Side-chain changes in an antibody Fv against a Flavobacteriaceae lipocalin

The site on this lipocalin family protein from Flavobacteriaceae mixes aspartates and glutamates with tyrosines and leucines, so a binder must cover nonpolar surface among charges that are costly to strip of water. All structures and binding effects here are computed, and none is measured.

Target sequence: MKKLILLLTAVTLTFTSCSSDDDNPPIQEVEEDAFVGVWSLSKALLNDNELPIDDCDVQSNFTIKSNGTFVESSYTTTAAGTCESDFADAGTWENLGNNTYKLKYDADEDGDTYQEDVAVNTESFSIFYDDPYIYVFTKN

Starting Fv: VH: EVQLQQSGAELVKPGASVKLSCKASGYTFTDYSMHWVKQRPGRGLEWIGRINPKKGSKKYNLKFKSKATLTVDKPSSTAYMQLSSLTSEDSAVYYCARENKELLPAFAYWGQGTTLTVSS VL: QAVVTQESALTTSPGETVTLTCRSSTGAGAAEHFANWVQEKPRHLFTGLIGGGSNRLPGVPARFSGSLIGNKAALTITGAQTEDEAIYFCALPLPNRYVFGGGTKLTVL

This is the structural model for those sequences.
Amino acid sequence: MKKLILLLTAVTLTFTSCSSDDDNPPIQEVEEDAFVGVWSLSKALLNDNELPIDDCDVQSNFTIKSNGTFVESSYTTTAAGTCESDFADAGTWENLGNNTYKLKYDADEDGDTYQEDVAVNTESFSIFYDDPYIYVFTKN
Amino acid sequence: EVQLQQSGAELVKPGASVKLSCKASGYTFTDYSMHWVKQRPGRGLEWIGRINPKKGSKKYNLKFKSKATLTVDKPSSTAYMQLSSLTSEDSAVYYCARENKELLPAFAYWGQGTTLTVSS
Amino acid sequence: QAVVTQESALTTSPGETVTLTCRSSTGAGAAEHFANWVQEKPRHLFTGLIGGGSNRLPGVPARFSGSLIGNKAALTITGAQTEDEAIYFCALPLPNRYVFGGGTKLTVL
């Protein structure tokens, strides 16, 4: 059975009794998945050529939450020169191992769903779903 | 030969919706994104958005995000654009255009255009 | 959002070389490296000419060339012909969007 949602691995508080002098249980630390965080647009490619990006474009981000959800927020400079929200999409994510993650978008207004597996390299990942457009996001 | 055949002219009343079509032939429909463009006299061209028929991803110009809805029907190789809550500002000629990803993206092939007139 | 500026009209003669330009309001020249050029002939006949700044599309006559001149994208017609009379649009690619210029009406007399 595949995992449908990767919540950050459940934290187990482990209590270990020490010998005669220490009754305090050990505290089991919970490590948040390295994917959790905010990842900002750092590069846009069209057919492998870098497109220019401005200060508003870099506001675009994925917010990866510990509860197994994400939000993708896009920003663009309007004709008036102001930076405004372009779109926002949401979904769930799952750790597949080997620095690979699944992003599963919520169904759109037509009921269509989309998912993409991303590889996190160093502290970046790329979105390929809009081929030939590739968007690279870097962790804040 | 790549051909994009658009639906015929539309005369509609304010407040209505309309669905324009663009039937593609001469290539594998799912291999290329389809763009939609608006033309009003004296106002040049405005990019509305694009749809990737293989993956279903869609991108919209912010100006058109609440106005236009892009869809495809893969079996018929047809792209659609629905325009909602029509006003006189929506009166224009609308084009579908296929990109050419083999030679860097471009608006390589265009449909003949569909004229939309919104009048009371 | 960026405004893309083109000459509103140009006049040339058969056999002459003419250059059309295209520049974003931000002026840095980066998006201009990837300009797309499209020709509109009467009765809404649109034809793609150039993609990615300089790549001539299949079937486009060799007299059409795309380049970057300073911070402007340029479409050059070397040896203009009477059938080149048309409106020429550039489009500059940006992340998640394209911005069209206002178009240049080219008259060939």
């Amino acid at each position: 059975m595949k995992k449908l949602i990767l919540l950050l691995t459940a934290v187990t508080l482990t209590f270990t009794s020490c010998s005669s002098d220490d009754d305090n249980p050990p505290i089991q630390e919970v490590e948040e998945d390295a994917f959790v965080g905010v990842w900002s647009l750092s590069k846009a490619l069209l057919n492998d050529n870098e497109l220019p990006i401005d200060d508003c474009d870099v506001q675009s981000n994925f917010t990866i939450k510990s509860n197994g959800t994400f939000v993708e927020s896009s920003y663009t400079t309007t004709a008036a020169g102001t930076c405004e929200s372009d779109f926002a999409d949401a979904g769930t994510w799952e750790n597949l191992g080997n620095n690979t993650y699944k992003l599963k978008y919520d169904a759109d207004e037509d009921g269509d769903t989309y998912q993409e597996d991303v590889a996190v390299n160093t502290e970046s990942f790329s979105i390929f779903y809009d081929d030939p457009y590739i968007y690279v996001f870097t962790k804040n | 030969e790549v051909q994009l055949q658009q639906s015929g002219a539309e005369l509609v009343k304010p407040g209505a919706s309309v669905k324009l079509s663009c039937k593609a032939s001469g290539y594998t429909f799912t291999d290329y994104s389809m763009h939609w463009v608006k033309q009003r006299p004296g106002r040049g061209l405005e990019w509305i958005g694009r749809i990737n028929p293989k993956k279903g991803s869609k991108k919209y110009n912010l100006k058109f995000k609440s106005k236009a809805t892009l869809t495809v029907d893969k079996p018929s190789s047809t792209a659609y654009m629905q325009l909602s809550s029509l006003t006189s500002e929506d009166s224009a000629v609308y084009y579908c255009a296929r990109e050419n990803k083999e030679l860097l993206p471009a608006f390589a092939y265009w449909g003949q255009g569909t004229t939309l007139t919104v009048s009371s | 959002q960026a405004v893309v500026t083109q000459e509103s009209a140009l006049t040339t003669s058969p056999g002459e070389t003419v250059t059309l330009t295209c520049r974003s309001s931000t002026g840095a020249g980066a998006a201009e490296h990837f300009a797309n050029w499209v020709q509109e002939k009467p009765r809404h006949l649109f034809t793609g000419l150039i993609g990615g700044g300089s790549n001539r599309l299949p079937g486009v006559p060799a007299r059409f060339s795309g380049s970057l001149i300073g911070n402007k994208a340029a479409l050059t017609i070397t040896g203009a012909q009477t059938e080149d009379e048309a409106i020429y649009f550039c489009a500059l690619p940006l992340p998640n969007r394209y911005v069209f210029g206002g178009g240049t009406k080219l008259t060939v007399l």

Binder residues are marked HC (heavy chain) or LC (light chain), and unmarked residues belong to the target. Numbering is sequential along each chain. The reference is the best design so far, initially the starting Fv.

Trial 1 puts lysine in place of HC Arg50 and histidine in place of HC Lys55, both in CDR-H2. The variant is dropped, with weaker predicted binding. In the reference, HC Arg50 forms a salt bridge with Asp130 and contacts Tyr133 and Tyr135, while HC Lys55 lies against Tyr114 and Tyr129. The variant cannot be placed reliably, so its contacts are unknown.

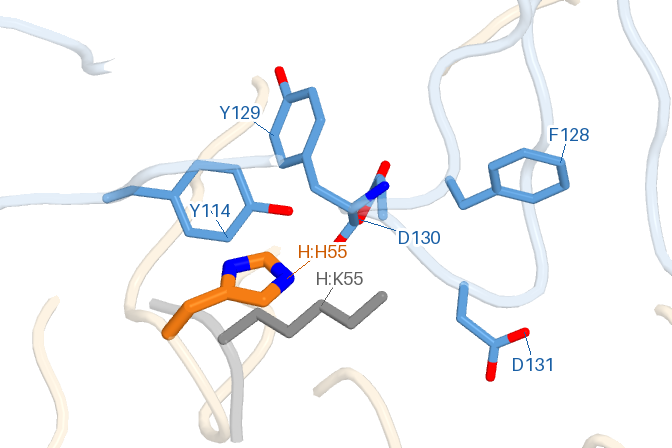
Histidine (orange) in place of HC Lys55 (gray), overlaid on the earlier pose, near target Tyr114, Phe128 and Tyr129 (blue). Throughout, dashed lines are the polar contacts of just the one model drawn; the description keeps to bonds found in a majority of the models.

In trial 2, the main point about arginine in place of LC Phe34, in CDR-L1, is that it greatly weakens the modelled interaction. The phenyl ring rests against Asn49 and Leu51. A charge probably suits that leucine poorly, although the variant yields no dependable structure to support this.

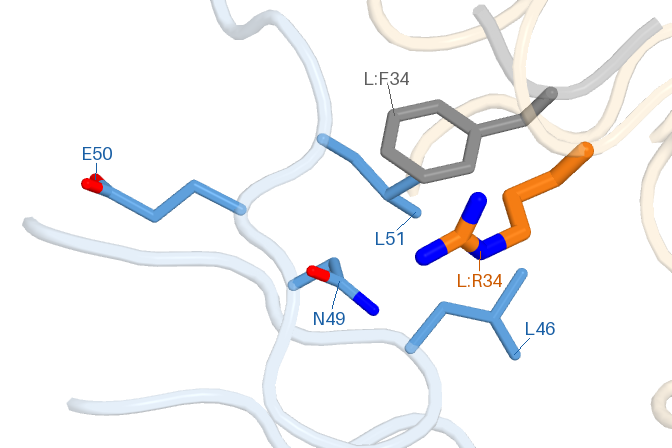
Arginine in place of LC Phe34, with Leu46, Asn49 and Leu51.

Trial 3 combines asparagine in place of HC Gly56 in CDR-H2 with phenylalanine in place of LC Asn96 and tryptophan in place of LC Tyr98 in CDR-L3. The variant is expected to gain affinity and becomes the reference. HC Asn56 reaches Asp112, where glycine has no lasting contact, and LC Trp98 preserves a hydrogen bond to Tyr133. LC Asn96 contacts only Tyr135, whereas the phenylalanine covers Leu41, Tyr129 and Tyr135 and hydrogen-bonds to Tyr135 through its backbone. Added nonpolar burial may outweigh polar contacts lost elsewhere, but this trial cannot apportion credit.

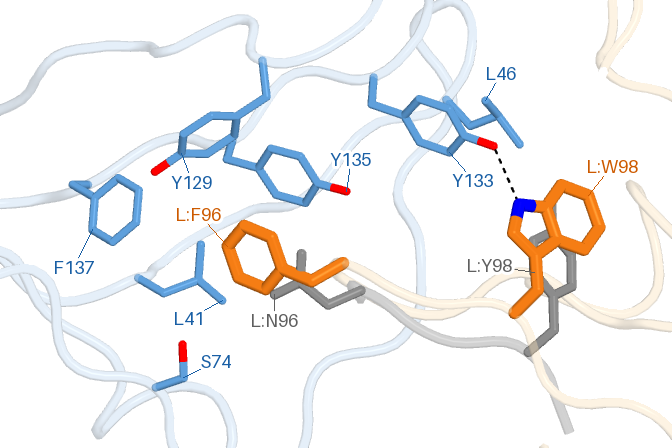
Phenylalanine in place of LC Asn96 and tryptophan in place of LC Tyr98, with Leu41, Tyr129, Tyr133 and Tyr135.

Trial 4 considers leucine in place of LC Pro95, in CDR-L3. Relative to the reference, predicted affinity is lowered. Proline sits against Ala44 and Ile53, while leucine meets Asp57 and Tyr135, and LC Phe96 loses its backbone hydrogen bond. The proline ring may hold the loop in a shape that serves its neighbours.

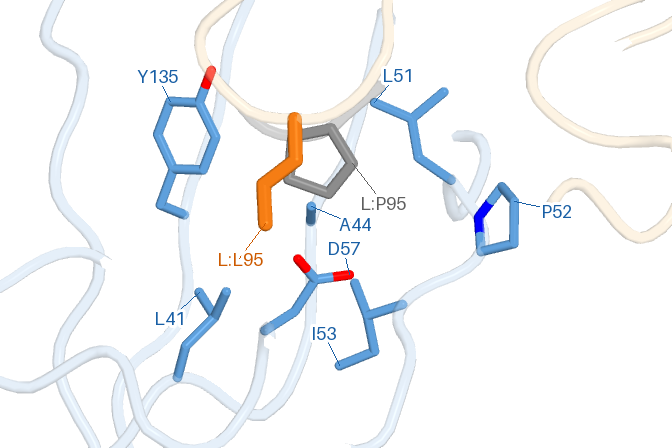
Leucine in place of LC Pro95, with Ala44, Ile53, Asp57 and Tyr135.

Trial 5 puts arginine in place of HC Asn56 and glutamine in place of LC Arg97, in CDR-L3. This variant is dropped, as it is computed to bind worse. The binder shifts: HC residue 56 leaves Asp112 to graze Phe87 and Asp89, and LC residue 97 trades faint contacts with Asp57 and Thr76 for one with Tyr133. HC Arg50 switches from Asp130 to Asp131, so the cost may lie in the wider rearrangement.

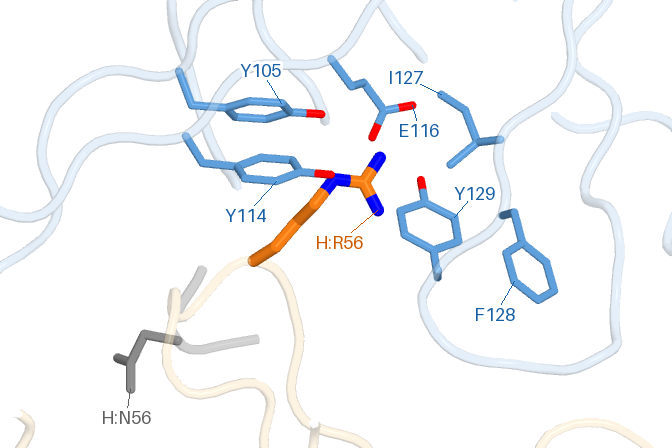
Arginine in place of HC Asn56, with the old binder overlaid on the new pose, alongside Tyr105, Tyr114 and Tyr129.

In trial 6, the finding for alanine in place of HC Ser33, in CDR-H1, and leucine in place of HC Arg50 is that they weaken the predicted interaction. The serine skims Asp130 and the arginine pairs with its charge, while neither replacement keeps a stable contact. Removing polar partners from this carboxylate is a plausible cause.

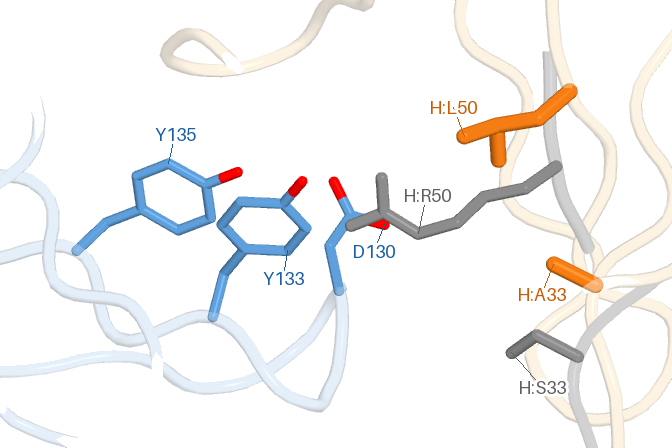
Leucine in place of HC Arg50 and alanine in place of HC Ser33, with Asp130, Tyr133 and Tyr135.

Trial 7 has valine in place of HC Leu104 in CDR-H3, with threonine in place of LC Ala31 and tyrosine in place of LC Phe34 in CDR-L1. The variant is expected to lose affinity. The shorter valine no longer reaches Asn47, threonine keeps the contact with Pro52, and tyrosine retains Asn49 and Leu51 but gives up Leu46. Either loss of packing could matter.

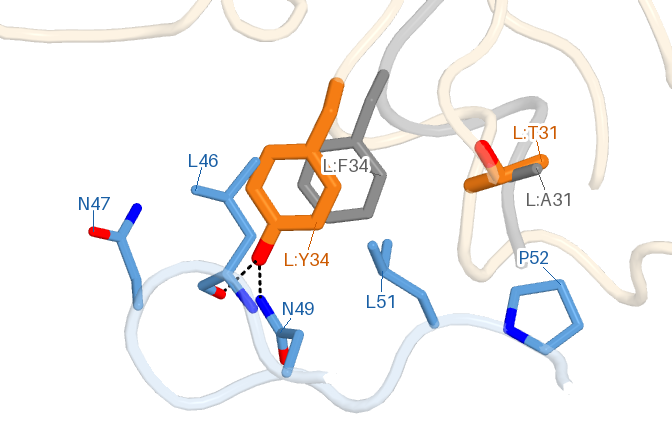
Tyrosine in place of LC Phe34 and threonine in place of LC Ala31, with Leu46, Leu51 and Pro52.

Trial 8 considers asparagine in place of LC Phe96, restoring the starting residue. Computed affinity falls far below that of the reference. Packing against Leu41, Tyr129 and Tyr135 gives way to glancing contacts with Ser74, Asp86 and Tyr135. This isolates one change from trial 3 and suggests that the ring contributes substantially to that gain.

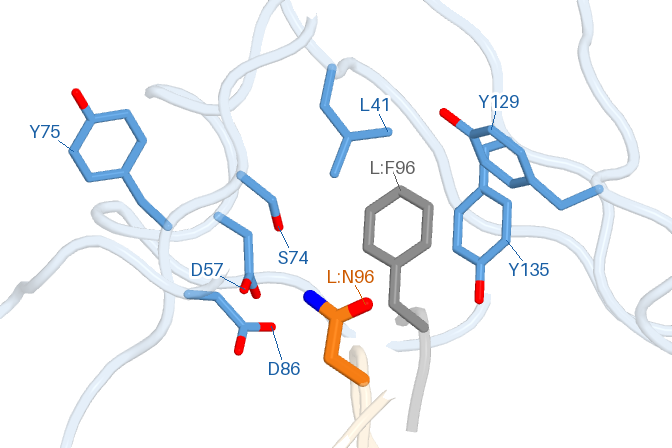
Asparagine in place of LC Phe96, with Leu41, Tyr129 and Tyr135.

Trial 9 puts aspartate in place of HC Lys55 and threonine in place of HC Ser57, in CDR-H2, and leucine in place of LC Arg97. The variant is dropped, with far weaker predicted binding. HC residue 55 stays against Tyr114, threonine firms up serine's marginal contacts with Tyr129 and Asp130, and leucine loses arginine's light contact with Asp57. Removing two positive charges and adding a negative one probably disfavours so acidic a target.

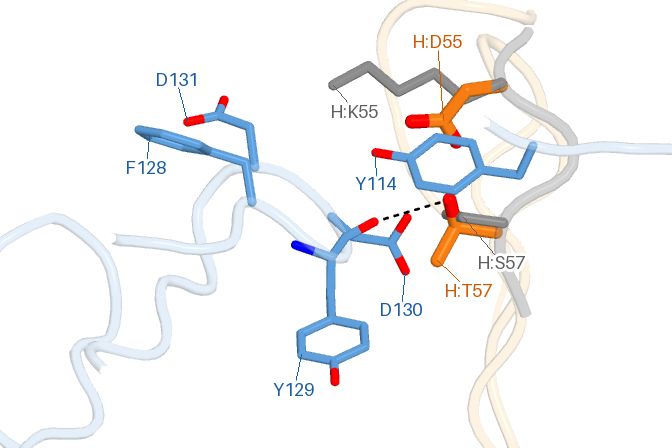
Aspartate in place of HC Lys55 and threonine in place of HC Ser57, with Tyr114, Tyr129 and Asp130.

In trial 10, the point to note about isoleucine in place of HC Asn52, in CDR-H2, and aspartate in place of LC Phe96 is that they weaken the modelled interaction. Isoleucine exchanges a hydrogen bond to Asp130 for packing against Tyr129 and Asp130. The new aspartate hydrogen-bonds to Thr76, but forfeits the ring's contacts and sits near Asp57, where repulsion is likely.

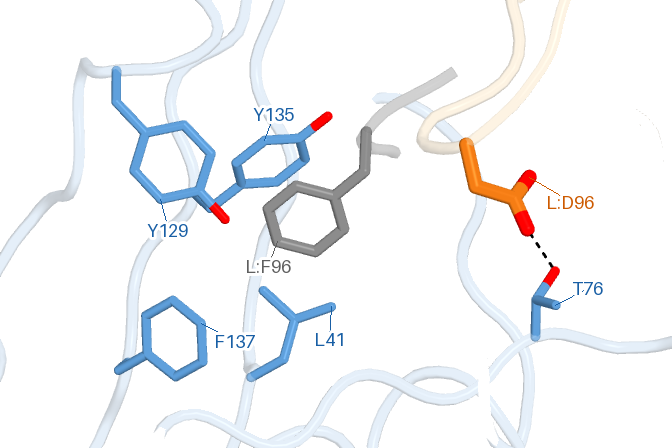
Aspartate in place of LC Phe96, with Leu41, Thr76, Tyr129 and Tyr135.

Trial 11 has aspartate in place of both HC Glu99 and HC Asn100, in CDR-H3. The variant is expected to gain a great deal of affinity and becomes the reference. HC residue 99 loses its hydrogen bond to Tyr133 and lies near the like charge of Asp130, while HC residue 100 has no persistent contact in either form. HC Lys101 gains a salt bridge with Asp130, perhaps through a change in loop shape, but the contacts do not explain so large a gain.

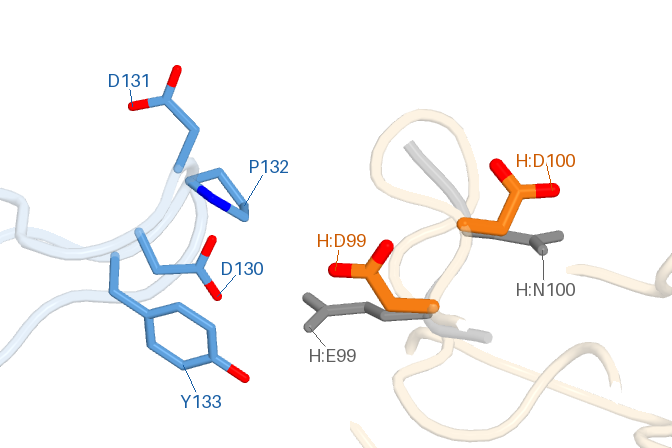
Aspartate in place of HC Glu99 and HC Asn100, with Asp130, Asp131 and Tyr133.

Trial 12 considers methionine in place of HC Lys55. Relative to the reference, predicted affinity is sharply lowered. Methionine keeps the contact with Tyr114 and adds Tyr129, but the salt bridge from HC Lys101 to Asp130 disappears. HC Lys55 has no salt bridge of its own, so its value may lie in longer-range attraction to the acidic surface.

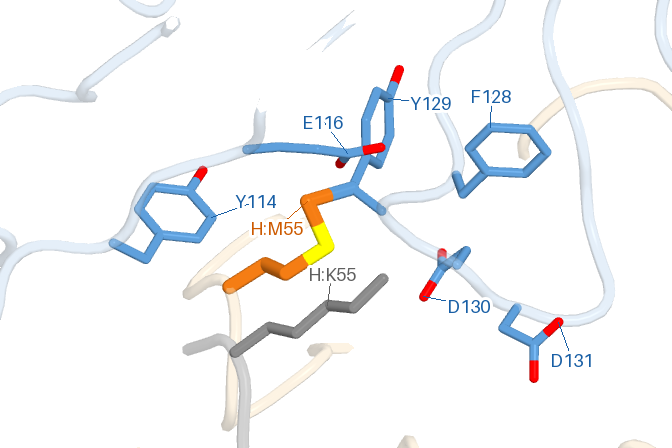
Methionine in place of HC Lys55, with Tyr114, Glu116 and Tyr129.

Trial 13 puts isoleucine in place of HC Asn56. The variant shows no clear gain or loss in predicted binding, and asparagine stays. Hydrogen bonds to Asp108 and the backbone of Asp112 give way to packing against Asp112, apparently an even exchange.

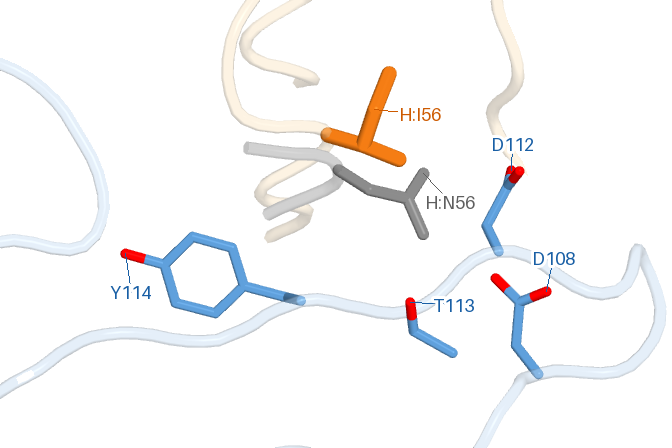
Isoleucine in place of HC Asn56, with Asp108 and Asp112.

In trial 14, the finding for leucine in place of LC Ala30, in CDR-L1, is that it strengthens the computed interaction, and it is kept. Alanine only brushes Glu50 and Pro52, and leucine brushes Glu50 alone, so local contacts do not explain the gain. New packing appears elsewhere, between the HC and Glu109, Asp130 and Asp131.

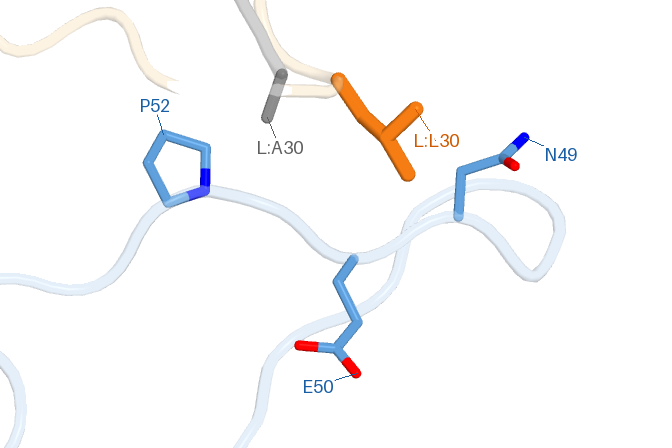
Leucine in place of LC Ala30, with Asn49, Glu50 and Pro52.

The best design overall carries HC Asn56, HC Asp99, HC Asp100, LC Leu30, LC Phe96 and LC Trp98. Its interface is modelled with confidence, and its predicted binding is far better than that of the starting Fv.

Final Fv: VH: EVQLQQSGAELVKPGASVKLSCKASGYTFTDYSMHWVKQRPGRGLEWIGRINPKKNSKKYNLKFKSKATLTVDKPSSTAYMQLSSLTSEDSAVYYCARDDKELLPAFAYWGQGTTLTVSS VL: QAVVTQESALTTSPGETVTLTCRSSTGAGLAEHFANWVQEKPRHLFTGLIGGGSNRLPGVPARFSGSLIGNKAALTITGAQTEDEAIYFCALPLPFRWVFGGGTKLTVL

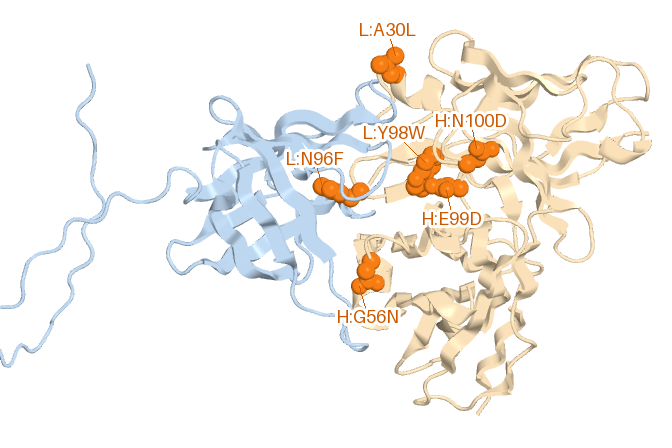
The final complex, with the target pale blue, the binder pale orange and the changed side chains as orange spheres.

The predictions favour nonpolar rings on the LC: phenylalanine at LC 96 against Tyr129 and Tyr135, proline at LC 95, and phenylalanine at LC 34 over Leu46 and Leu51. They also favour lysine at HC 55 and, on evidence from combined changes only, arginine at HC 50 and LC 97, facing Asp130 and Asp57 respectively. The aspartate pair at HC 99 and 100 and leucine at LC 30 help for unclear reasons, while HC 56 accepts asparagine or isoleucine. The changes to avoid are small polar residues at LC 96, arginine at LC 34, leucine at LC 95, and removal of positive charge from CDR-H2.